A binder for this site has two kinds of chemistry to satisfy. The target, a carrier domain-containing protein, presents a largely helical patch rich in methionine and other nonpolar side chains, bordered by acidic residues. Covering such a patch is generally favorable, but shutting a carboxylate away from water without a partner is costly.

Target sequence: MTREQISELCVASLAKTLRLSPDRIDTTSKFSRLGLDSAMVVYVMMELEEKLGLEMSMDDLYDYPTIDELSQQLAGRCAARSAA

The starting binder is a nanobody: EVQLVESGGGLVQPGGSLRLSCAASGFSFDERSIIGWVRRAPGKGEELVAYIKASSRSTWYADSVKGRFTISADISKNTAYLQMNSLRVEDTAVYYCARIIVYRYSGEFSPYWGQGTLVTVSS

Folding the sequences together gives this model.
């Protein structure tokens, strides 16, 4: 999957979890500023893990704490997994 | 009925240990779930402490507890555990067990929470 496709998945997951319109999701804001509680953040991580077929942990979201940063990192992992 | 019941909280001195239990009933752990511990201290927000993934048995710990806390699960008893060693005053909180599951077709976020168990670390 491309970075843009992954970013769209992130936006959809957060919008669903926060019960907001997708256009209310700022891809440059840290997850900590978007109003997620701990269970919501774990749920978003699990949903991304399932849709992308990657092994993830909360460290991924803490190390790459915006949609823009996370989607770029995950796109690289998807590409590396396909090349293996 | 679905329940998560925490136990094992109490009063302990700094440097002491406690083992929390989270007994699940009304459902079995499945591969799409994480069992985790969240804590909430007086006057502070919540903190995700640790979790274990049911599918891979992989674990994660917050930096504040790494090296001191260990999460585990006993599938035959449908129970998760949090072993807390080298406890500090800042570990004082109500600890909640949570089960988080991804519902592939519904899209709804619907975690299950326990009632919480109080851990007080004080000299």
């Amino acid at each position: 999957m491309t970075r843009e496709q992954i970013s769209e998945l992130c936006v959809a997951s957060l919008a669903k979890t926060l019960r907001l319109s997708p256009d209310r999701i700022d891809t440059t804001s840290k997850f900590s500023r978007l109003g997620l509680d701990s269970a919501m953040v774990v749920y978003v991580m699990m949903e991304l893990e399932e849709k992308l077929g990657l092994e993830m942990s909360m460290d991924d979201l803490y190390d790459y704490p915006t949609i823009d940063e996370l989607s770029q990192q995950l796109a690289g992992r998807c590409a590396a997994r396909s090349a293996a | 009925e679905v329940q998560l019941v925490e136990s094992g909280g109490g009063l302990v001195q700094p440097g002491g240990s406690l083992r929390l239990s989270c007994a699940a009933s009304g459902f079995s752990f499945d591969e799409r779930s994480i069992i985790g511990w969240v804590r909430r201290a007086p006057g502070k927000g919540e903190e995700l402490v640790a979790y274990i993934k049911a599918s891979s048995r992989s674990t994660w710990y917050a930096d504040s507890v790494k090296g001191r806390f260990t999460i585990s699960a006993d599938i035959s008893k449908n129970t998760a555990y949090l072993q807390m060693n080298s406890l500090r005053v800042e570990d004082t909180a109500v600890y909640y067990c949570a089960r988080i599951i991804v519902y592939r077709y519904s899209g709804e976020f619907s975690p299950y929470w326990g009632q919480g168990t109080l851990v007080t670390v004080s000299s």

All structures here are modeled, and every effect on binding is an estimate that no experiment has checked. Residues are numbered sequentially along each chain, not by an antibody scheme. Each round makes replacements in the parent sequence, meaning the best binder so far.

Round 1 combines R32S, F109Q and P111I. In CDR1, Arg32 grazes target Met46. In CDR3, Phe109 lies against target Thr17, Ala39, Met40 and Tyr43, and Pro111 against Ala39. The result is a predicted gain, and all three replacements are kept. Gln109 retains only target Tyr43, while Ile111 covers Ala39, Met40 and Tyr43. Isoleucine may take over the ring's nonpolar role, though no replacement is tested alone.

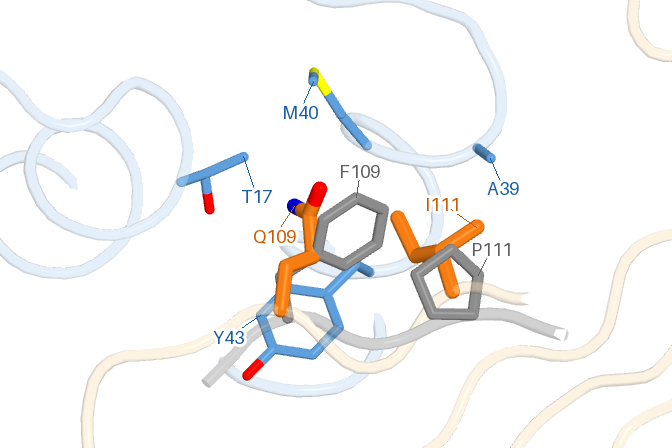
F109Q and P111I, with old side chains gray, new ones orange, and target Thr17, Ala39, Met40 and Tyr43 blue. Here and below, any dashes link polar atoms that lie close in one sampled model; the text goes by what most predictions agree on, which may be fewer bonds.

Round 2 makes S55R in CDR2 and I101G in CDR3. Ser55 has no lasting contact, and Ile101 only brushes target Tyr43. Predicted affinity increases, making this the parent sequence. Arg55 finds no stable partner, Gly101 skims target Tyr43 and Met46, and binder Lys53 and Val102 lose some packing. The contacts do not explain the gain; glycine may let the loop bend more favorably.

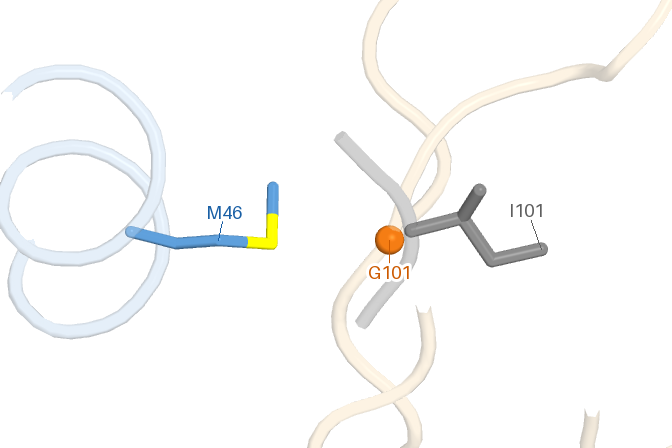
I101G beside target Met46.

Round 3 tries S32D and I100F. Ser32 lightly touches target Met46, while Ile100 in CDR3 rests on target Ala39, Val42 and Tyr43. The variant underperforms in silico and is dropped. Phe100 adds target Met46, but binder Ile34 loses target Val42 and binder Ile111 loses target Ala39. The ring may displace its neighbors.

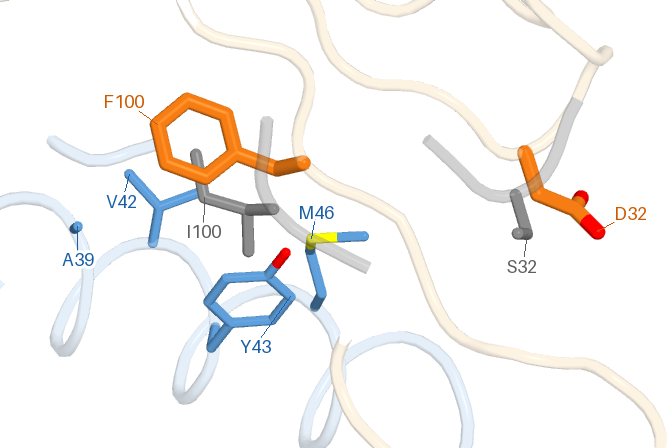
I100F and S32D with target Ala39, Val42, Tyr43 and Met46.

Round 4 brings S28T, I34V and V102R. In CDR1, Ser28 has no regular partner and Ile34 contacts target Val42 and Met46; in CDR3, Val102 grazes target Tyr43 and Met46. Predicted binding is about unchanged, so the parent sequence stays. Val34 keeps both contacts, and Arg102 lies against target Tyr43 while forming salt bridges with Glu47 and Glu50. These may barely repay the cost of shedding water, or the shorter valine may offset them.

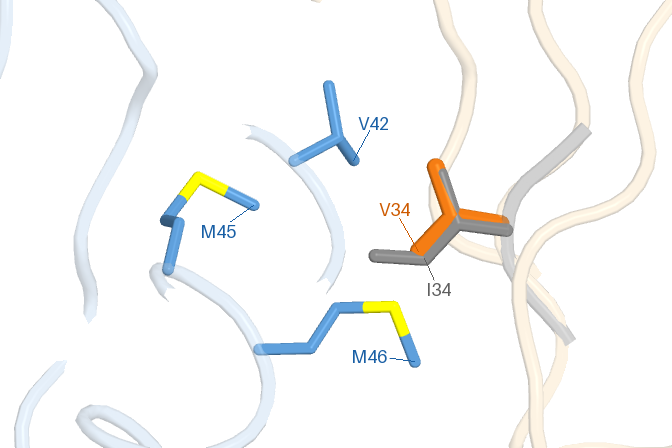
I34V with target Val42, Met45 and Met46.

Round 5 introduces S58D, G101K and V102F. Ser58 in CDR2 just reaches target Glu55, as Gly101 and Val102 do target Tyr43 and Met46. By the model, this design is less likely to bind, and it is set aside. Phe102 spreads over target Tyr43, Met46, Glu47 and Glu50, but Asp58 puts negative charge beside target Glu55. That repulsion, or losing glycine's flexibility, could outweigh the added packing.

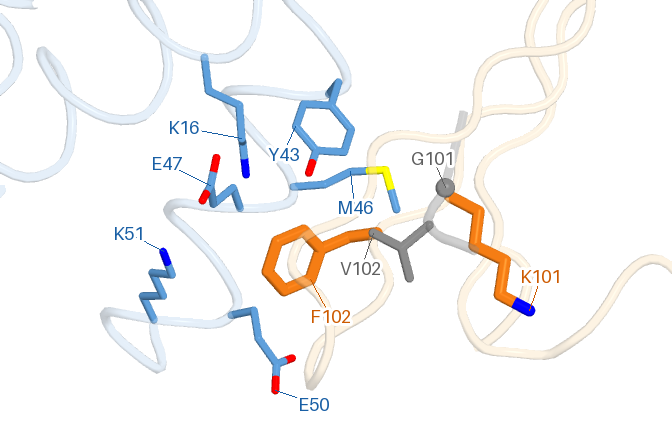
V102F and G101K with target Tyr43, Met46, Glu47 and Glu50.

Round 6 applies A54L and R57G in CDR2 and R104S in CDR3, all at positions without persistent target contact. The prediction hardly moves, and none is kept. Ser104 hydrogen-bonds to target Glu50 and binder Arg55 pairs with target Glu49. However, binder Ile34 leaves target Val42, and binder Gln109 loses the hydrogen bond to target Thr17 that it makes in the parent sequence. Gains and losses plausibly cancel.

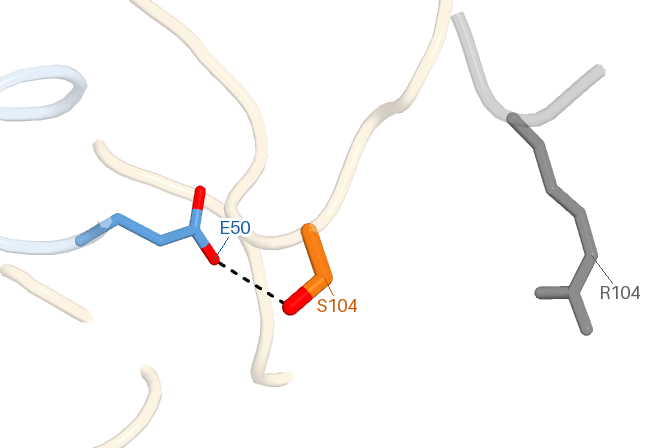
R104S near target Glu50, with the old binder laid onto the new pose.

Round 7 pairs I100F with G101V. Ile100 sits on target Ala39, Val42 and Tyr43, and Gly101 skims Tyr43 and Met46. A large predicted loss follows, leaving the parent sequence in place. Phe100 again reaches target Met46 while binder Ile34 and Ile111 lose contacts, and the Gln109 hydrogen bond disappears. Since the drop exceeds that of round 3, a branched residue in place of glycine may compound the crowding.

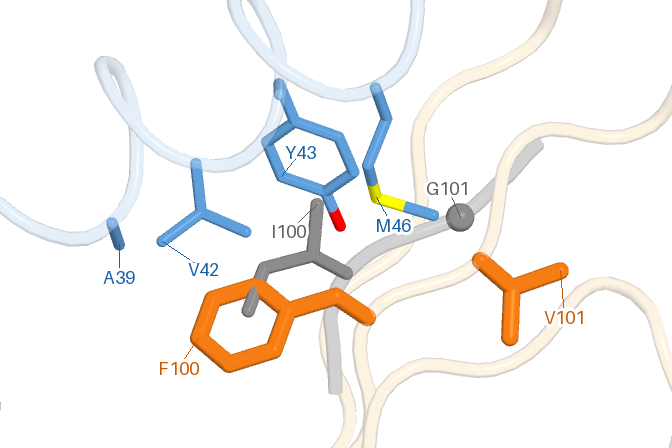
I100F and G101V with target Ala39, Val42, Tyr43 and Met46.

Round 8 tests I34V and Q109L. Ile34 touches target Val42 and Met46; Gln109 hydrogen-bonds to target Thr17 and leans on Tyr43. Predicted affinity decreases, and the pair is discarded. Both new residues keep the packing, but leucine's side chain cannot hydrogen-bond. That is the likelier cause, since I34V appears in round 4 without a net loss.

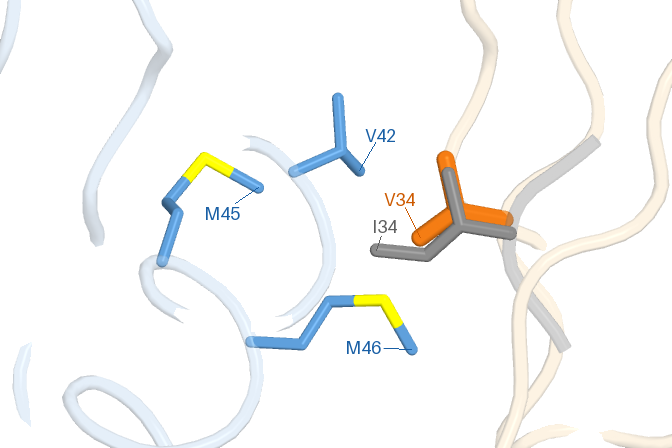
I34V beside target Val42, Met45 and Met46.

Round 9 makes I34W and I100L, at two isoleucines that together cover target Ala39, Val42, Tyr43 and Met46. The design underperforms badly in silico and is not kept. Trp34 lies on target Met45, Met46 and Glu49, away from Val42, while Leu100 gives up target Ala39 and Tyr43. The bond to target Thr17 also goes. Shape seems to matter here as well as hydrophobicity.

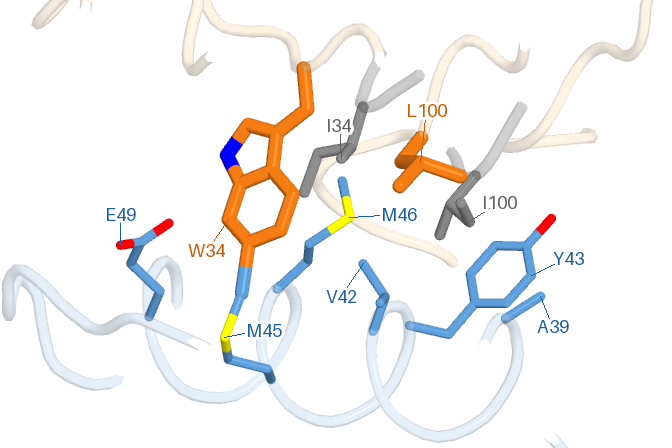
I34W and I100L with target Ala39, Val42, Tyr43, Met45, Met46 and Glu49.

Round 10 alters CDR3 with V102R, R104P and Q109R. Val102 brushes target Tyr43 and Met46, Arg104 has no steady partner, and Gln109 engages target Thr17 and Tyr43. The model rates this level with the parent sequence, which stays. Arg102 bridges to target Glu47 and Glu50. Arg109 hydrogen-bonds to the backbone of target Thr17 but approaches target Arg19, where repulsion may offset the new attractions.

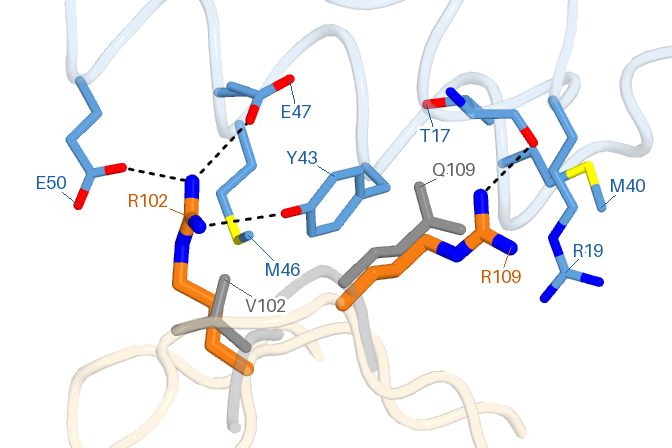
V102R and Q109R with target Thr17, Arg19, Tyr43, Glu47 and Glu50.

Round 11 combines S32Y and Y51F. Ser32 grazes target Met46, while Tyr51 in CDR2 lies against target Met45 and Met58 and hydrogen-bonds to the latter's backbone. The outcome is a predicted loss, so neither is retained. Phe51 keeps the packing and adds target Val42, but lacks the hydroxyl for that bond. Binder Trp60 and Gln109 also lose their hydrogen bonds. The hydroxyl may help position the binder, although Tyr32, without a stable contact, could contribute to the loss.

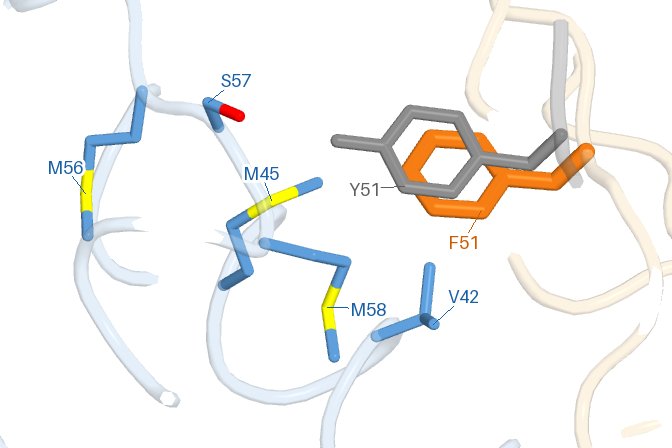
Y51F with target Val42, Met45 and Met58.

Round 12 tries Y51L, I100F and V102M. Tyr51 holds target Met45 and Met58, Ile100 covers target Ala39, Val42 and Tyr43, and Val102 skims target Tyr43 and Met46. This variant is less likely to bind, by the model, and is dropped. Met102 reaches target Glu47, but Leu51 loses target Met45 and the backbone bond. With Phe100 present, binder Ile34, Leu48 and Ile111 shed contacts. Either disruption could be responsible.

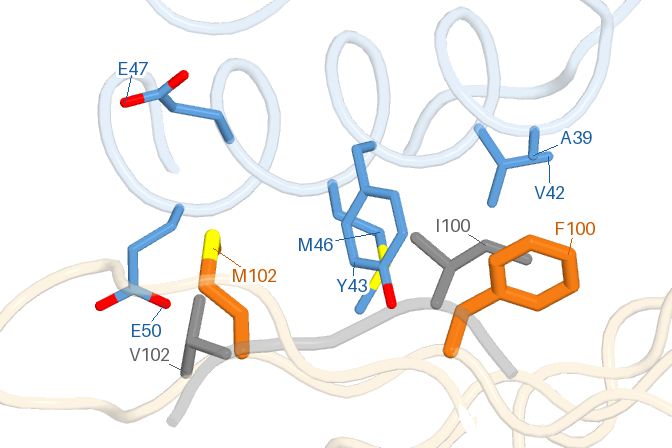
I100F and V102M with target Ala39, Val42, Tyr43 and Glu47.

Round 13 introduces S32V and Q109L. Ser32 just reaches target Met46, and Gln109 bonds to target Thr17 while touching Tyr43. Predicted affinity decreases, and the parent sequence stands. Val32 makes no lasting contact, while Leu109 rests on both of glutamine's partners without the hydrogen bond. Together with round 8, this suggests that nonpolar contact is a poor substitute here.

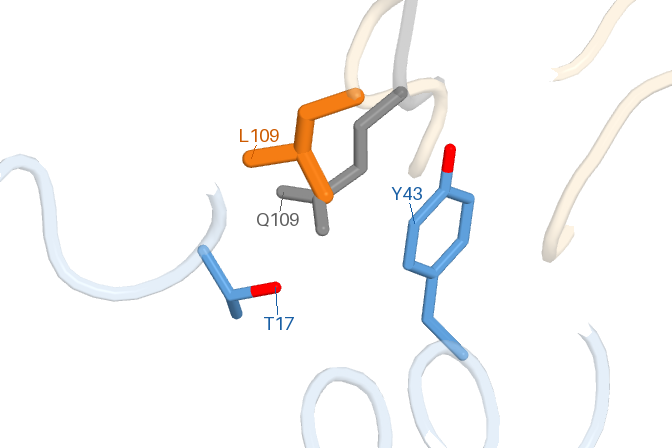
Q109L with target Thr17 and Tyr43.

Round 14 brings G101L, Q109I and I111W. Gly101 brushes target Tyr43 and Met46, Gln109 engages target Thr17 and Tyr43, and Ile111 sits on target Ala39 and Met40. The predicted loss is large, and all three are discarded. Trp111 trades target Met40 for Val42, Ile109 lacks the bond to target Thr17, and binder Ile100 loses target Ala39 and Tyr43. Added bulk probably unseats CDR3.

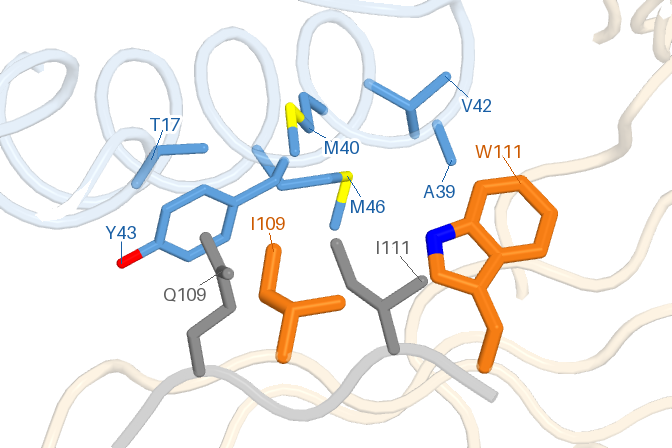
I111W and Q109I with target Thr17, Ala39, Met40, Val42 and Tyr43.

Round 15 applies K53N, G101K and I111Y. Lys53 in CDR2 forms a salt bridge with target Glu49 and a hydrogen bond to the Met56 backbone. Gly101 grazes target Tyr43 and Met46, and Ile111 contacts target Ala39 and Met40. By the model, the variant is far less likely to bind, and it is dropped. It cannot be placed reliably on the target, so there are no contacts to interpret. Lost charge pairing and a crowded CDR3 are both possible causes.

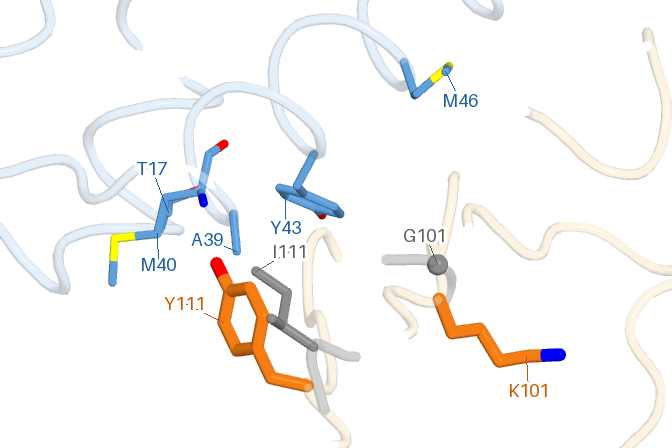
I111Y and G101K with target Thr17, Ala39, Met40, Tyr43 and Met46.

Round 16 combines S28T, S56N and V102R. Ser28 and CDR2's Ser56 lack steady partners, and Val102 lightly touches target Tyr43 and Met46. The design outperforms the parent sequence in silico, and all three replacements are kept. Arg102 packs against and hydrogen-bonds to target Tyr43 and bridges to Glu47 and Glu50, despite nearby target Lys16. Asn56 bonds to target Glu55, and binder Arg55 pairs with target Glu49 and Glu55. Round 4 shares S28T and V102R without a gain, so the difference appears to lie in adding Asn56, keeping Ile34, or both.

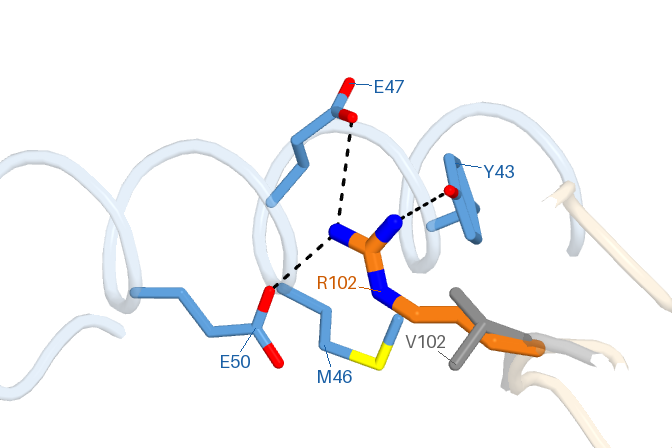
V102R with target Tyr43, Met46, Glu47 and Glu50.

The best design overall is that of round 16: EVQLVESGGGLVQPGGSLRLSCAASGFTFDESSIIGWVRRAPGKGEELVAYIKARNRSTWYADSVKGRFTISADISKNTAYLQMNSLRVEDTAVYYCARIGRYRYSGEQSIYWGQGTLVTVSS

It carries S28T, R32S, S55R, S56N, I101G, V102R, F109Q and P111I. It shows a large predicted gain over the start, with a confidently modeled interface.

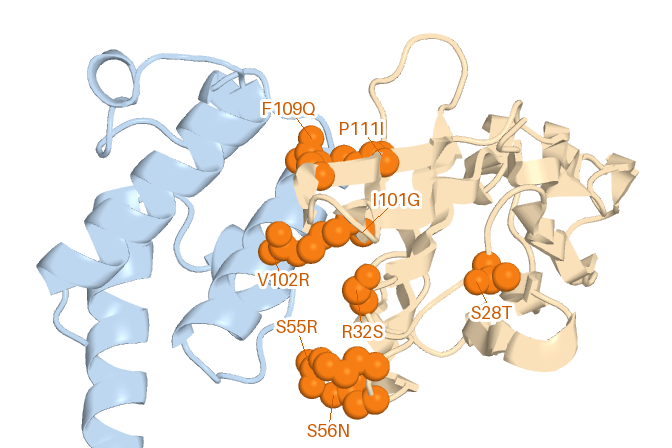
The final complex, with the target pale blue, the binder pale orange and side chains that differ from the start as orange spheres.

For this target, the predictions favor a snug aliphatic center: binder Ile34, Ile100 and Ile111 over target Ala39, Met40, Val42, Tyr43 and Met46, supported by framework Leu48 and Trp113. Beside it, binder Tyr51 and Trp60 combine aromatic packing with hydrogen bonds to target Met58 and Asp59. The favored CDR3 has glycine at 101 and a residue at 109 that can hydrogen-bond to target Thr17. Around the rim, binder Lys53, Arg55, Asn56 and Arg102 offer positive charge or hydrogen bonds to target Glu47, Glu49, Glu50 and Glu55.

The warnings come from combined replacements, so each is an inference. The predictions disfavor aromatic bulk at binder positions 34, 100 and 111, larger residues at 101, purely nonpolar side chains at 51 and 109, and an acid facing target Glu55. They favor adding polar partners at the edge while leaving the central packing and its hydrogen bonds intact.